A binder for this site on a DUF6907 domain-containing protein from Streptomyces had to deal with mixed chemistry: loops rich in acidic residues lay beside strands bearing aromatic, aliphatic and charged side chains. Burying a charge costs water contacts that a partner must replace, while nonpolar surface calls for a close fit. The binder was a nanobody of 115 residues, and both chains are numbered sequentially, without an antibody scheme.

Target: MTAKTAARPVVPWAGQCPKWCDVDHGNDIPEDVFHRSAFAVLKPDASRSGWEGAWELHAHVVVPEVKQGDDPGLLVIDTQAGTAGPSVELDVTQVDEFIRQQKVFLARVEQMRDQLTHAVEEQQS

Starting nanobody: EVQLVESGGGLVQAGESLRLSCAASGSIYRILSMGWYRQPPGKQREGVAAITSSDSIYYAESVKGRFAISKANAKNTVYLQMNSLRPEDTAVYYCKVTDVAGDYWGQGTQVTVSS

Co-folded model of the target and the binder:
Amino acid sequence: MTAKTAARPVVPWAGQCPKWCDVDHGNDIPEDVFHRSAFAVLKPDASRSGWEGAWELHAHVVVPEVKQGDDPGLLVIDTQAGTAGPSVELDVTQVDEFIRQQKVFLARVEQMRDQLTHAVEEQQS
Amino acid sequence: EVQLVESGGGLVQAGESLRLSCAASGSIYRILSMGWYRQPPGKQREGVAAITSSDSIYYAESVKGRFAISKANAKNTVYLQMNSLRPEDTAVYYCKVTDVAGDYWGQGTQVTVSS
């Protein structure tokens, strides 16, 4: 008989959270404890556009206290632009690739910022 | 936005049964766990039962054999069948739904068991 098919007694959560955990688990059921980081939020200044809705990108880490099968820790990314979209779930390898892509994107935006600055300076001179 | 709708609480006599249900709707992407917690008068909230996405089931020792948790995946709904109720089961019962994007709690439903 495997543990997956039988009901088990619950011992209340009495452990210590990882330093990065931003959730109070109190006396929760250990198998129902998922540690979550604080959110990282990307939110551009929309004051010029008159946009009144949220346009934000949120990311946080979620890790189960008790491993359930092969369920790993994940980076979860949400958009908050208009209608709610699906969460994107990344394992460590996928996070590495996502970081690589973000570095490329940032470099391109920096180039665009330089082009914009140069163009604005030419108009003013 | 996630909404949890709890129902099934009330006032009953010791030895009777109640069935709680909690339906989750809105921006649910992948449920990791669903559970029931309770807060007795003047006490801290405590775990009652949980069912994970792998269908593993956990009960507090005080309710094992009397309570049964189940779910309807197609409806994102979790149930708690509470049999042989005792005055000590009197509490506000909360459902909790743990989605990949966040933890969500119901508003609570009162269960009162009179002797």
């Amino acid at each position: 008989m495997t543990a997956k098919t039988a009901a088990r007694p619950v011992v209340p959560w009495a452990g210590q959270c990882p330093k990065w955990c931003d959730v109070d688990h109190g006396n929760d059921i250990p198998e129902d404890v998922f540690h979550r980081s604080a959110f990282a939020v990307l939110k551009p200044d929309a004051s010029r556009s008159g946009w009144e809705g949220a346009w934000e990108l949120h990311a946080h880490v979620v890790v189960p206290e008790v491993k359930q099968g092969d369920d790993p820790g994940l980076l979860v990314i949400d958009t908050q632009a208009g209608t709610a979209g699906p969460s994107v779930e990344l394992d460590v390898t996928q996070v590495d690739e996502f970081i690589r892509q973000q570095k490329v994107f940032l470099a391109r935006v920096e180039q665009m910022r330089d082009q914009l600055t140069h163009a604005v300076e030419e108009q003013q001179s | 936005e996630v909404q949890l709708v709890e129902s099934g609480g009330g006032l009953v006599q010791a030895g009777e049964s109640l069935r709680l249900s909690c339906a989750a709707s809105g921006s649910i992407y992948r449920i990791l766990s669903m559970g029931w917690y309770r807060q007795p008068p003047g006490k801290q909230r405590e775990g009652v039962a949980a069912i994970t996405s792998s269908d593993s089931i956990y009960y507090a020792e005080s309710v094992k054999g009397r309570f049964a948790i189940s779910k309807a995946n197609a409806k994102n709904t979790v149930y708690l069948q509470m049999n042989s109720l005792r005055p000590e089961d009197t509490a506000v019962y909360y459902c909790k739904v743990t989605d990949v994007a966040g933890d969500y709690w119901g508003q609570g439903t009162q269960v009162t068991v009179s002797s």

All structures and outcomes here were computed, not measured, with each effect drawn from a comparison of predicted interfaces. Each variant was built on and compared with the template, the best design up to that point.

The first variant was R30N/S56L/I57E/D103E. Binder R30 and D103 had formed salt bridges with target E89 and R36, respectively, I57 had a backbone hydrogen bond with target R8, and S56 grazed target K4 and Q68. Under these mutations, predicted affinity hardly moved, and the template stayed. N30 hydrogen-bonded to target E89, L56 and E57 had no steady contact, and E103 lost its bridge and lay near the like-charged target D28. New packing elsewhere, including binder V100 on target V76, may have offset the losses.

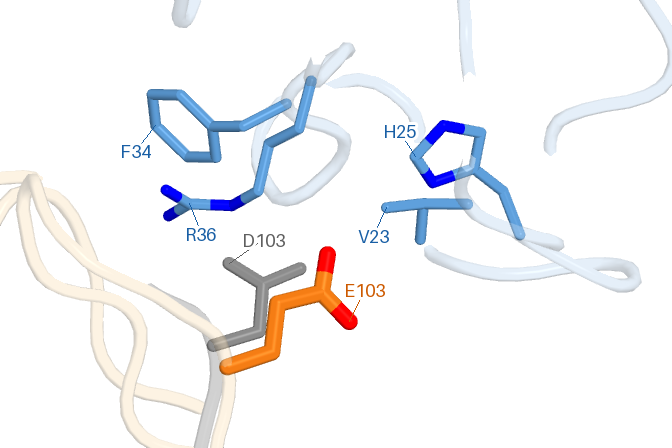
D103E near target F34 and R36, with the old side chain gray, the new one orange and target residues blue. Only one of the repeated predictions is pictured each time, with dashes for its possible hydrogen bonds; the text goes by what most predictions agree on, which may be fewer bonds.

In S54D/T98S, the original S54 had only brushed target Q68, while T98 hydrogen-bonded to target D32 and rested on F34. The model suggested that the pair left affinity higher than before, and this became the template. S98 kept the F34 contact without the hydrogen bond, and D54 remained peripheral. Binder S27, Y29 and S33 gained packing on target A84, D78 and F34, respectively. Removing the threonine methyl may have let the loops settle, though neither mutation was tested alone.

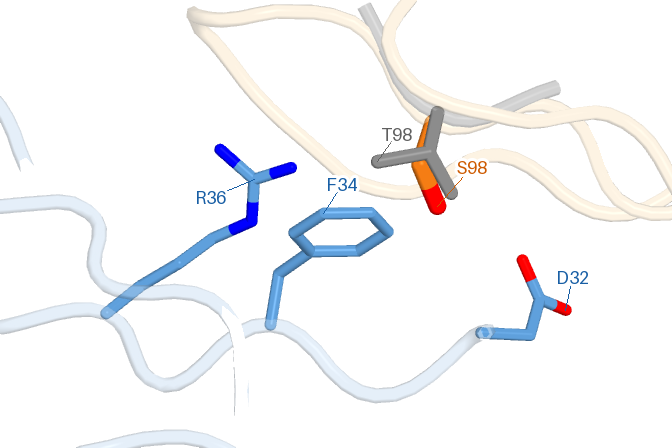
T98S with target D32, F34 and R36.

Y29W/R30K/L32I/Y59L replaced Y29, which lay on target D78, G85 and S87; R30, now bridging target D71 and E89; L32, on target F34; and Y59, on target A7 with backbone bonds to R8 and V10. Following these mutations, the modelled complex was less stable. I32 and L59 preserved their contacts, W29 shifted away from target D78, and K30 reached only E89. Lysine may have been less able than the broad guanidinium group to span both acids.

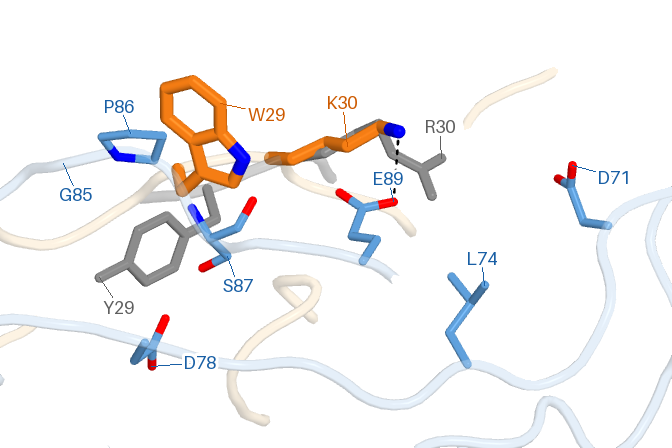
Y29W and R30K with target D71, D78, S87 and E89.

L32N/S33T changed neighbors that both packed on target F34, with S33 also hydrogen-bonding to target D32. The resulting binder was expected to bind far less tightly. N32 scarcely reached F34, and T33 traded the serine's hydrogen bond for bonds to target Q68 and the E31 backbone. Losing nonpolar cover on the phenylalanine and crowding position 33 were both plausible causes.

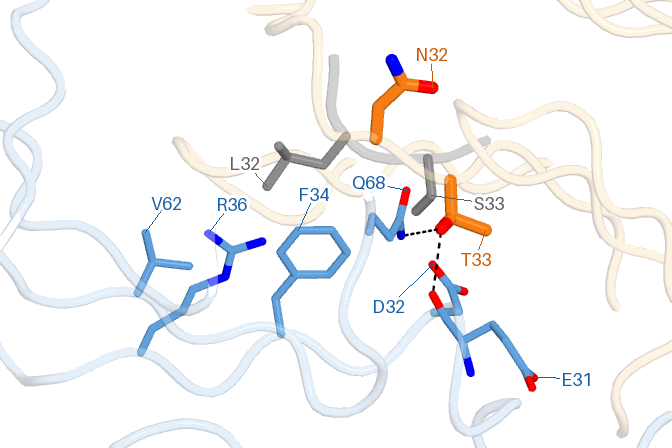
L32N and S33T with target E31, D32, F34 and Q68.

S27T/R30G altered S27, which hydrogen-bonded to the backbone of target G82 and A84, and R30, the partner of target D71 and E89. Under this pair, computed affinity moved downward. T27 kept only its packing on target A84, and G30 had no steady contact. The loss of polar anchors at both CDR1 positions probably accounted for the drop.

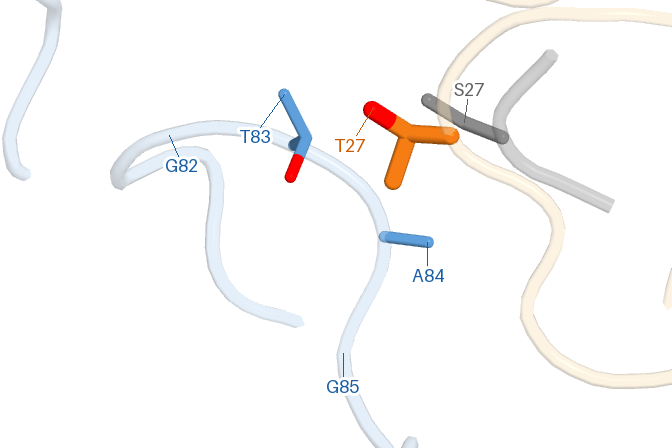
S27T beside target G82, T83, A84 and G85.

S33K/A101D placed charges at S33, next to target D32 and F34, and at A101, loosely facing target R36, F39, H60 and D78. The model suggested that this left affinity much lower than before. It found no reliable binding arrangement, so new contacts could not be read. Lysine might have been too long despite the nearby acid, and aspartate might have been repelled by target D78.

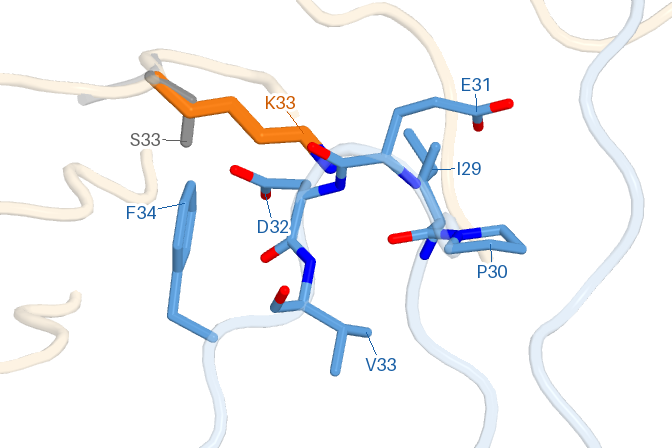
S33K laid onto the template's pose, with target E31, D32 and F34.

Y29H/R30I/Y58W/S98L changed Y29 and R30, which engaged the target around S87 and E89, along with Y58, on target R8 and E31, and S98, on target F34. Following these mutations, the complex was predicted to be far less stable. Its geometry was too uncertain to assign blame. Isoleucine could not have kept the arginine's salt bridges, and the added bulk at 58 and 98 may have fitted poorly.

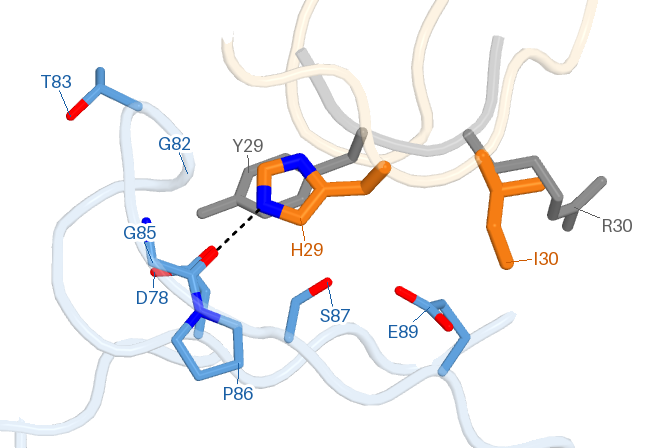
Y29H and R30I with target D78, G85, S87 and E89.

With S33Y/D103I, the residues replaced were the serine bonded to target D32 and the aspartate paired with target R36. This binder was expected to hold the target much less tightly. Y33 lay against D32 without the hydrogen bond, and I103 offered only packing on target V23 and R36. Binder R45 also lost its salt bridge with target D28, and K96 its bond to the D32 backbone, suggesting that the ring had disturbed the acidic loop.

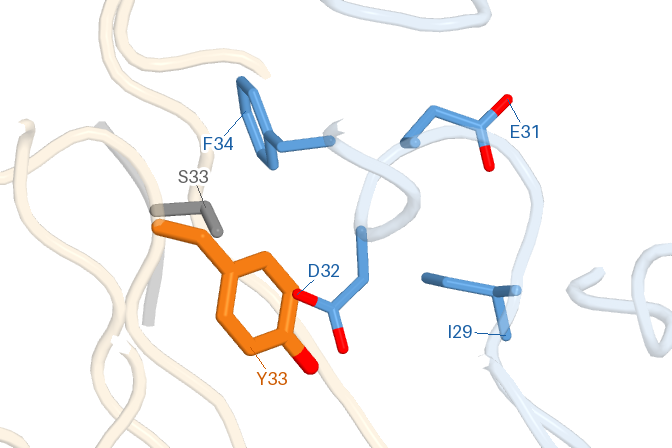
S33Y with target I29, E31, D32 and F34.

S33Y/Y58F combined the same change beside target D32 and F34 with removal of the hydroxyl from Y58, which lay on target R8 and E31. Under these mutations, predicted affinity fell sharply, and no dependable pose emerged. Since Y58F was conservative and both S33Y variants fared badly, the large ring at 33 was the likelier cause.

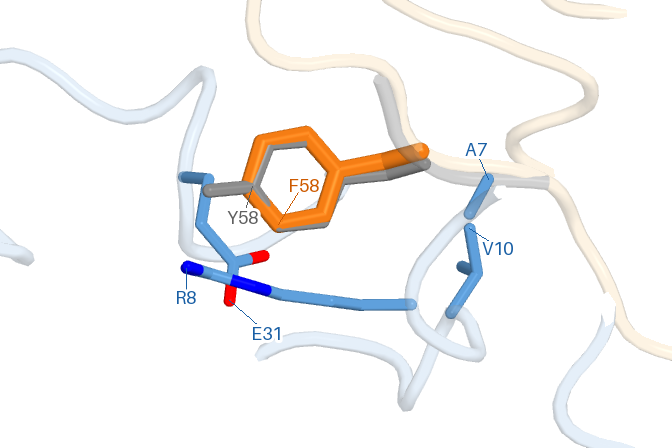
Y58F laid onto the template's pose, with target A7, R8, V10 and E31.

S27V/S53G/S98I/A101W replaced S27, bonded to the backbone of target G82 and A84; S98, on target F34; and S53 and A101, which made only glancing contacts. The model suggested that the set left affinity lower than before. W101 packed broadly on target F39, H58, H60, V76, I77 and D78, but V27 lost the hydrogen bonds and G53 had no steady contact. I98 lay on target D32 and F34 while binder S33 lost touch with F34, so crowding there may have helped outweigh the new packing.

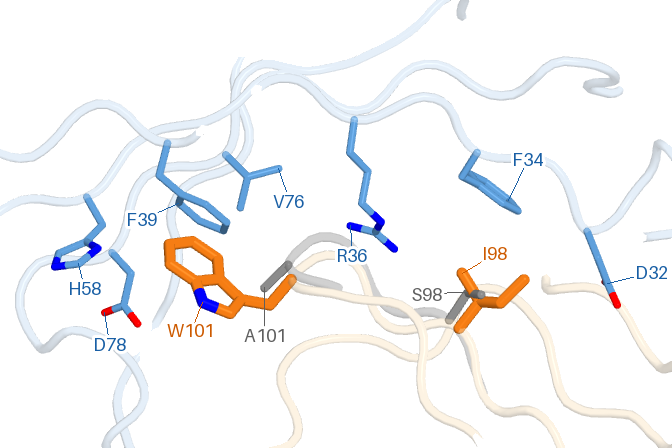
A101W and S98I with target D32, F34, F39, V76 and D78.

S33N/I57F/Y59N/D103S affected the serine at target D32, the I57 and Y59 backbone pairing with target R8 and V10, and the salt bridge to target R36. Following these mutations, the modelled complex was less stable. N33 still bonded to D32 and N59 kept its backbone bonds, but F57 lost the R8 bond and packed on target T5, while S103 made only a hydrogen bond to R36. The weakened pairings and the larger residue at 33 could each have contributed.

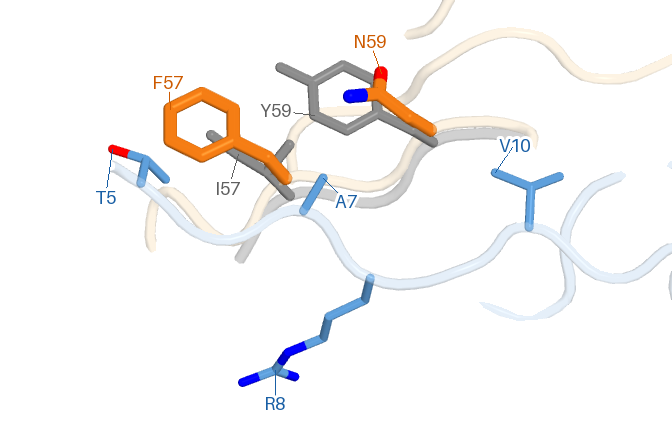
Y59N and I57F with target T5, A7, R8 and V10.

Y29S/V100I/A101F/G102A shrank Y29, which lay on target D78, G85 and S87, and enlarged part of CDR3. There, V100 touched target V76 and E89, V100 and G102 bonded through their backbones to target R36, and A101 made little contact. This binder was predicted to bind more tightly and became the template. F101 packed on target F39, H60, V76 and D78, I100 added a backbone bond to target H60, and A102 retained the R36 bond. S29 barely reached the target. Filling the strand surface probably helped, perhaps with the smaller residue at 29 freeing room near D78, but no mutation was isolated.

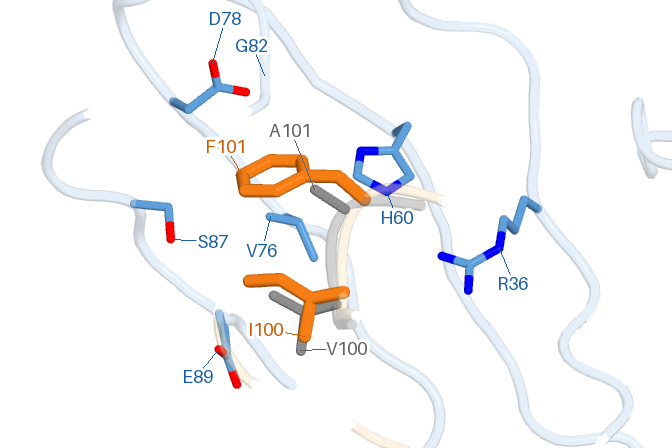
V100I and A101F with target R36, H60, V76, D78 and E89.

L32V/S33M/S98G/F101W changed L32, S33 and S98, all on target F34, together with the new F101 on the target's F39 and V76 patch. Under these mutations, computed affinity dropped steeply. W101 spread further and hydrogen-bonded to target D78 and S87. However, M33 lacked the bond to target D32, G98 left F34, and binder K96 lost its D32 salt bridge. Damage around D32 and F34 seemed to outweigh anything tryptophan added.

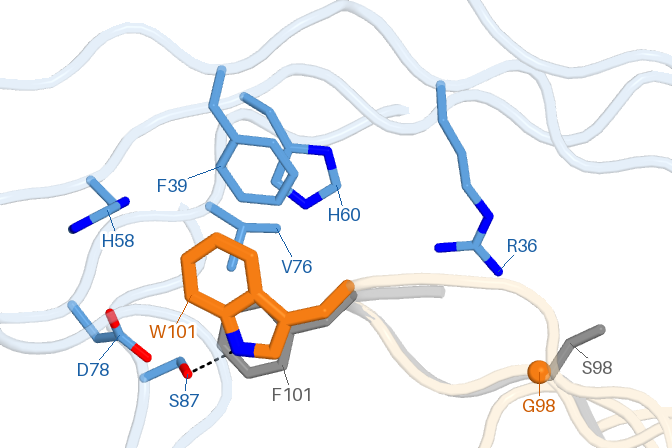
F101W and S98G with target R36, F39, H60, D78 and S87.

In A50K/D54N, A50 had packed on target I29 and D32, and D54 on target K4 and Q68. The model suggested that the pair left affinity lower than before. K50 formed a salt bridge with target D32, but binder R45 lost its bridge to target D28 and Y37 lost its packing on target I29. N54 only skimmed Q68. The long lysine probably won its ion pair by displacing an already well-fitted loop.

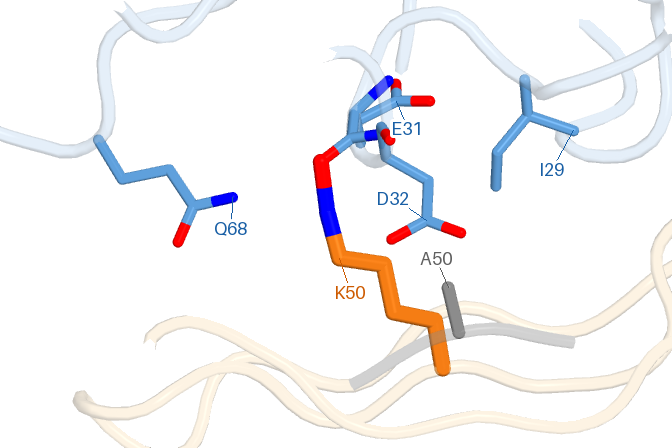
A50K with target I29, E31, D32 and Q68.

Y59N/A102N altered residues that bonded through their backbones, Y59 to target R8 and V10 and A102 to target R36. Following these mutations, the complex was predicted to be about equally stable, and the template was kept. Both asparagines preserved those bonds, and N59 still packed on target A7. These positions apparently depended more on the main chain than on the side chain.

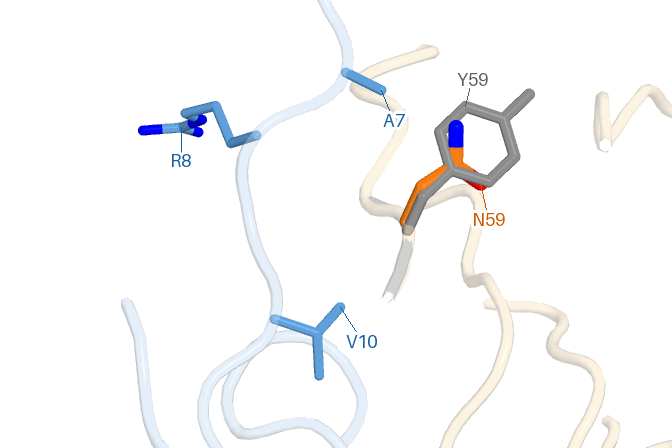
Y59N with target A7, R8 and V10.

S29H/S56G/Y58N/I100A replaced S29, which grazed target S87; S56, on target K4; Y58, on target R8 and E31; and I100, on target V76 and E89. This binder was expected to bind less tightly. H29 added little, G56 lost its contact and N58 lost R8. A100 kept its backbone bonds, but neither it nor F101 now packed on target V76. Reduced side-chain packing was the likely cost.

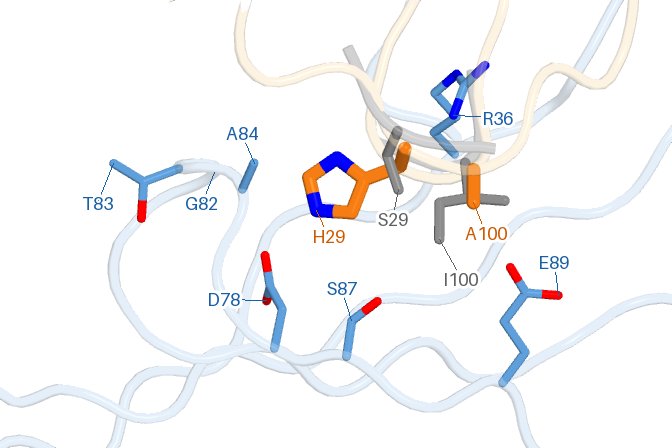
I100A and S29H with target R36, D78, S87 and E89.

R30Q/S98N/D103S/Y104R changed R30, bridging target D71 and E89; S98, on target F34; D103, bridging target R36; and Y104, which had no steady contact. Under these mutations, predicted affinity moved downward. Q30 hardly touched E89, S103 kept only a hydrogen bond to R36, and R104 stayed unengaged. N98 gained hydrogen bonds to target D32 and R36, but these apparently did not repay the lost salt bridges and the loss of binder F101's packing on target F39.

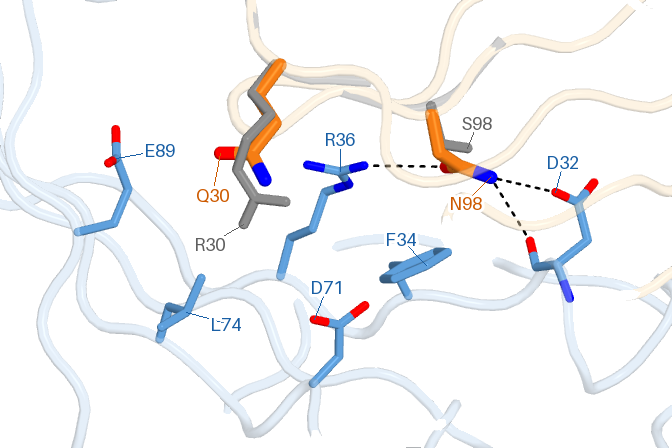
S98N and R30Q with target D32, F34, R36, D71 and E89.

The best design overall carried Y29S/S54D/T98S/V100I/A101F/G102A. Its predicted binding was far better than that of the start, with moderate confidence in the modelled interface.

Final nanobody: EVQLVESGGGLVQAGESLRLSCAASGSISRILSMGWYRQPPGKQREGVAAITSDDSIYYAESVKGRFAISKANAKNTVYLQMNSLRPEDTAVYYCKVSDIFADYWGQGTQVTVSS

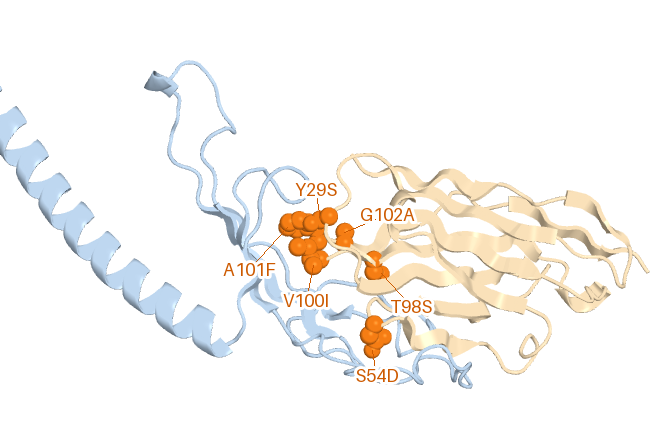
The whole final complex, with the target pale blue, the binder pale orange and side chains that differ from the start as orange spheres.

The predictions favored a close fit around the target's acidic loop and F34. Binder Y37, R45 and K96 held the stretch from target D28 to D32, with a small A50 alongside, while L32, S33 and S98 met F34. Serine was preferred at both 33 and 98: every variant replacing either fared worse, although always with other mutations present. On the strands, the favored combination was a branched aliphatic residue at 100 and phenylalanine at 101, covering target F39, H60 and V76. Tryptophan at 101 packed widely but appeared only in poorer variants.

Around these contacts, the predictions favored arginine at 30 for target D71 and E89, aspartate at 103 for target R36, serine at 27 and tyrosine at 58, though one variant lost the salt bridges at 30 and 103 without a net cost. Positions 59 and 102 mainly supplied backbone bonds and tolerated asparagine, and 29 did not need an aromatic ring. The changes to avoid were added bulk at 33, 50 or 98, loss of nonpolar packing at 32 or 100, and new polar contacts made at the expense of the existing grip on the acidic loop.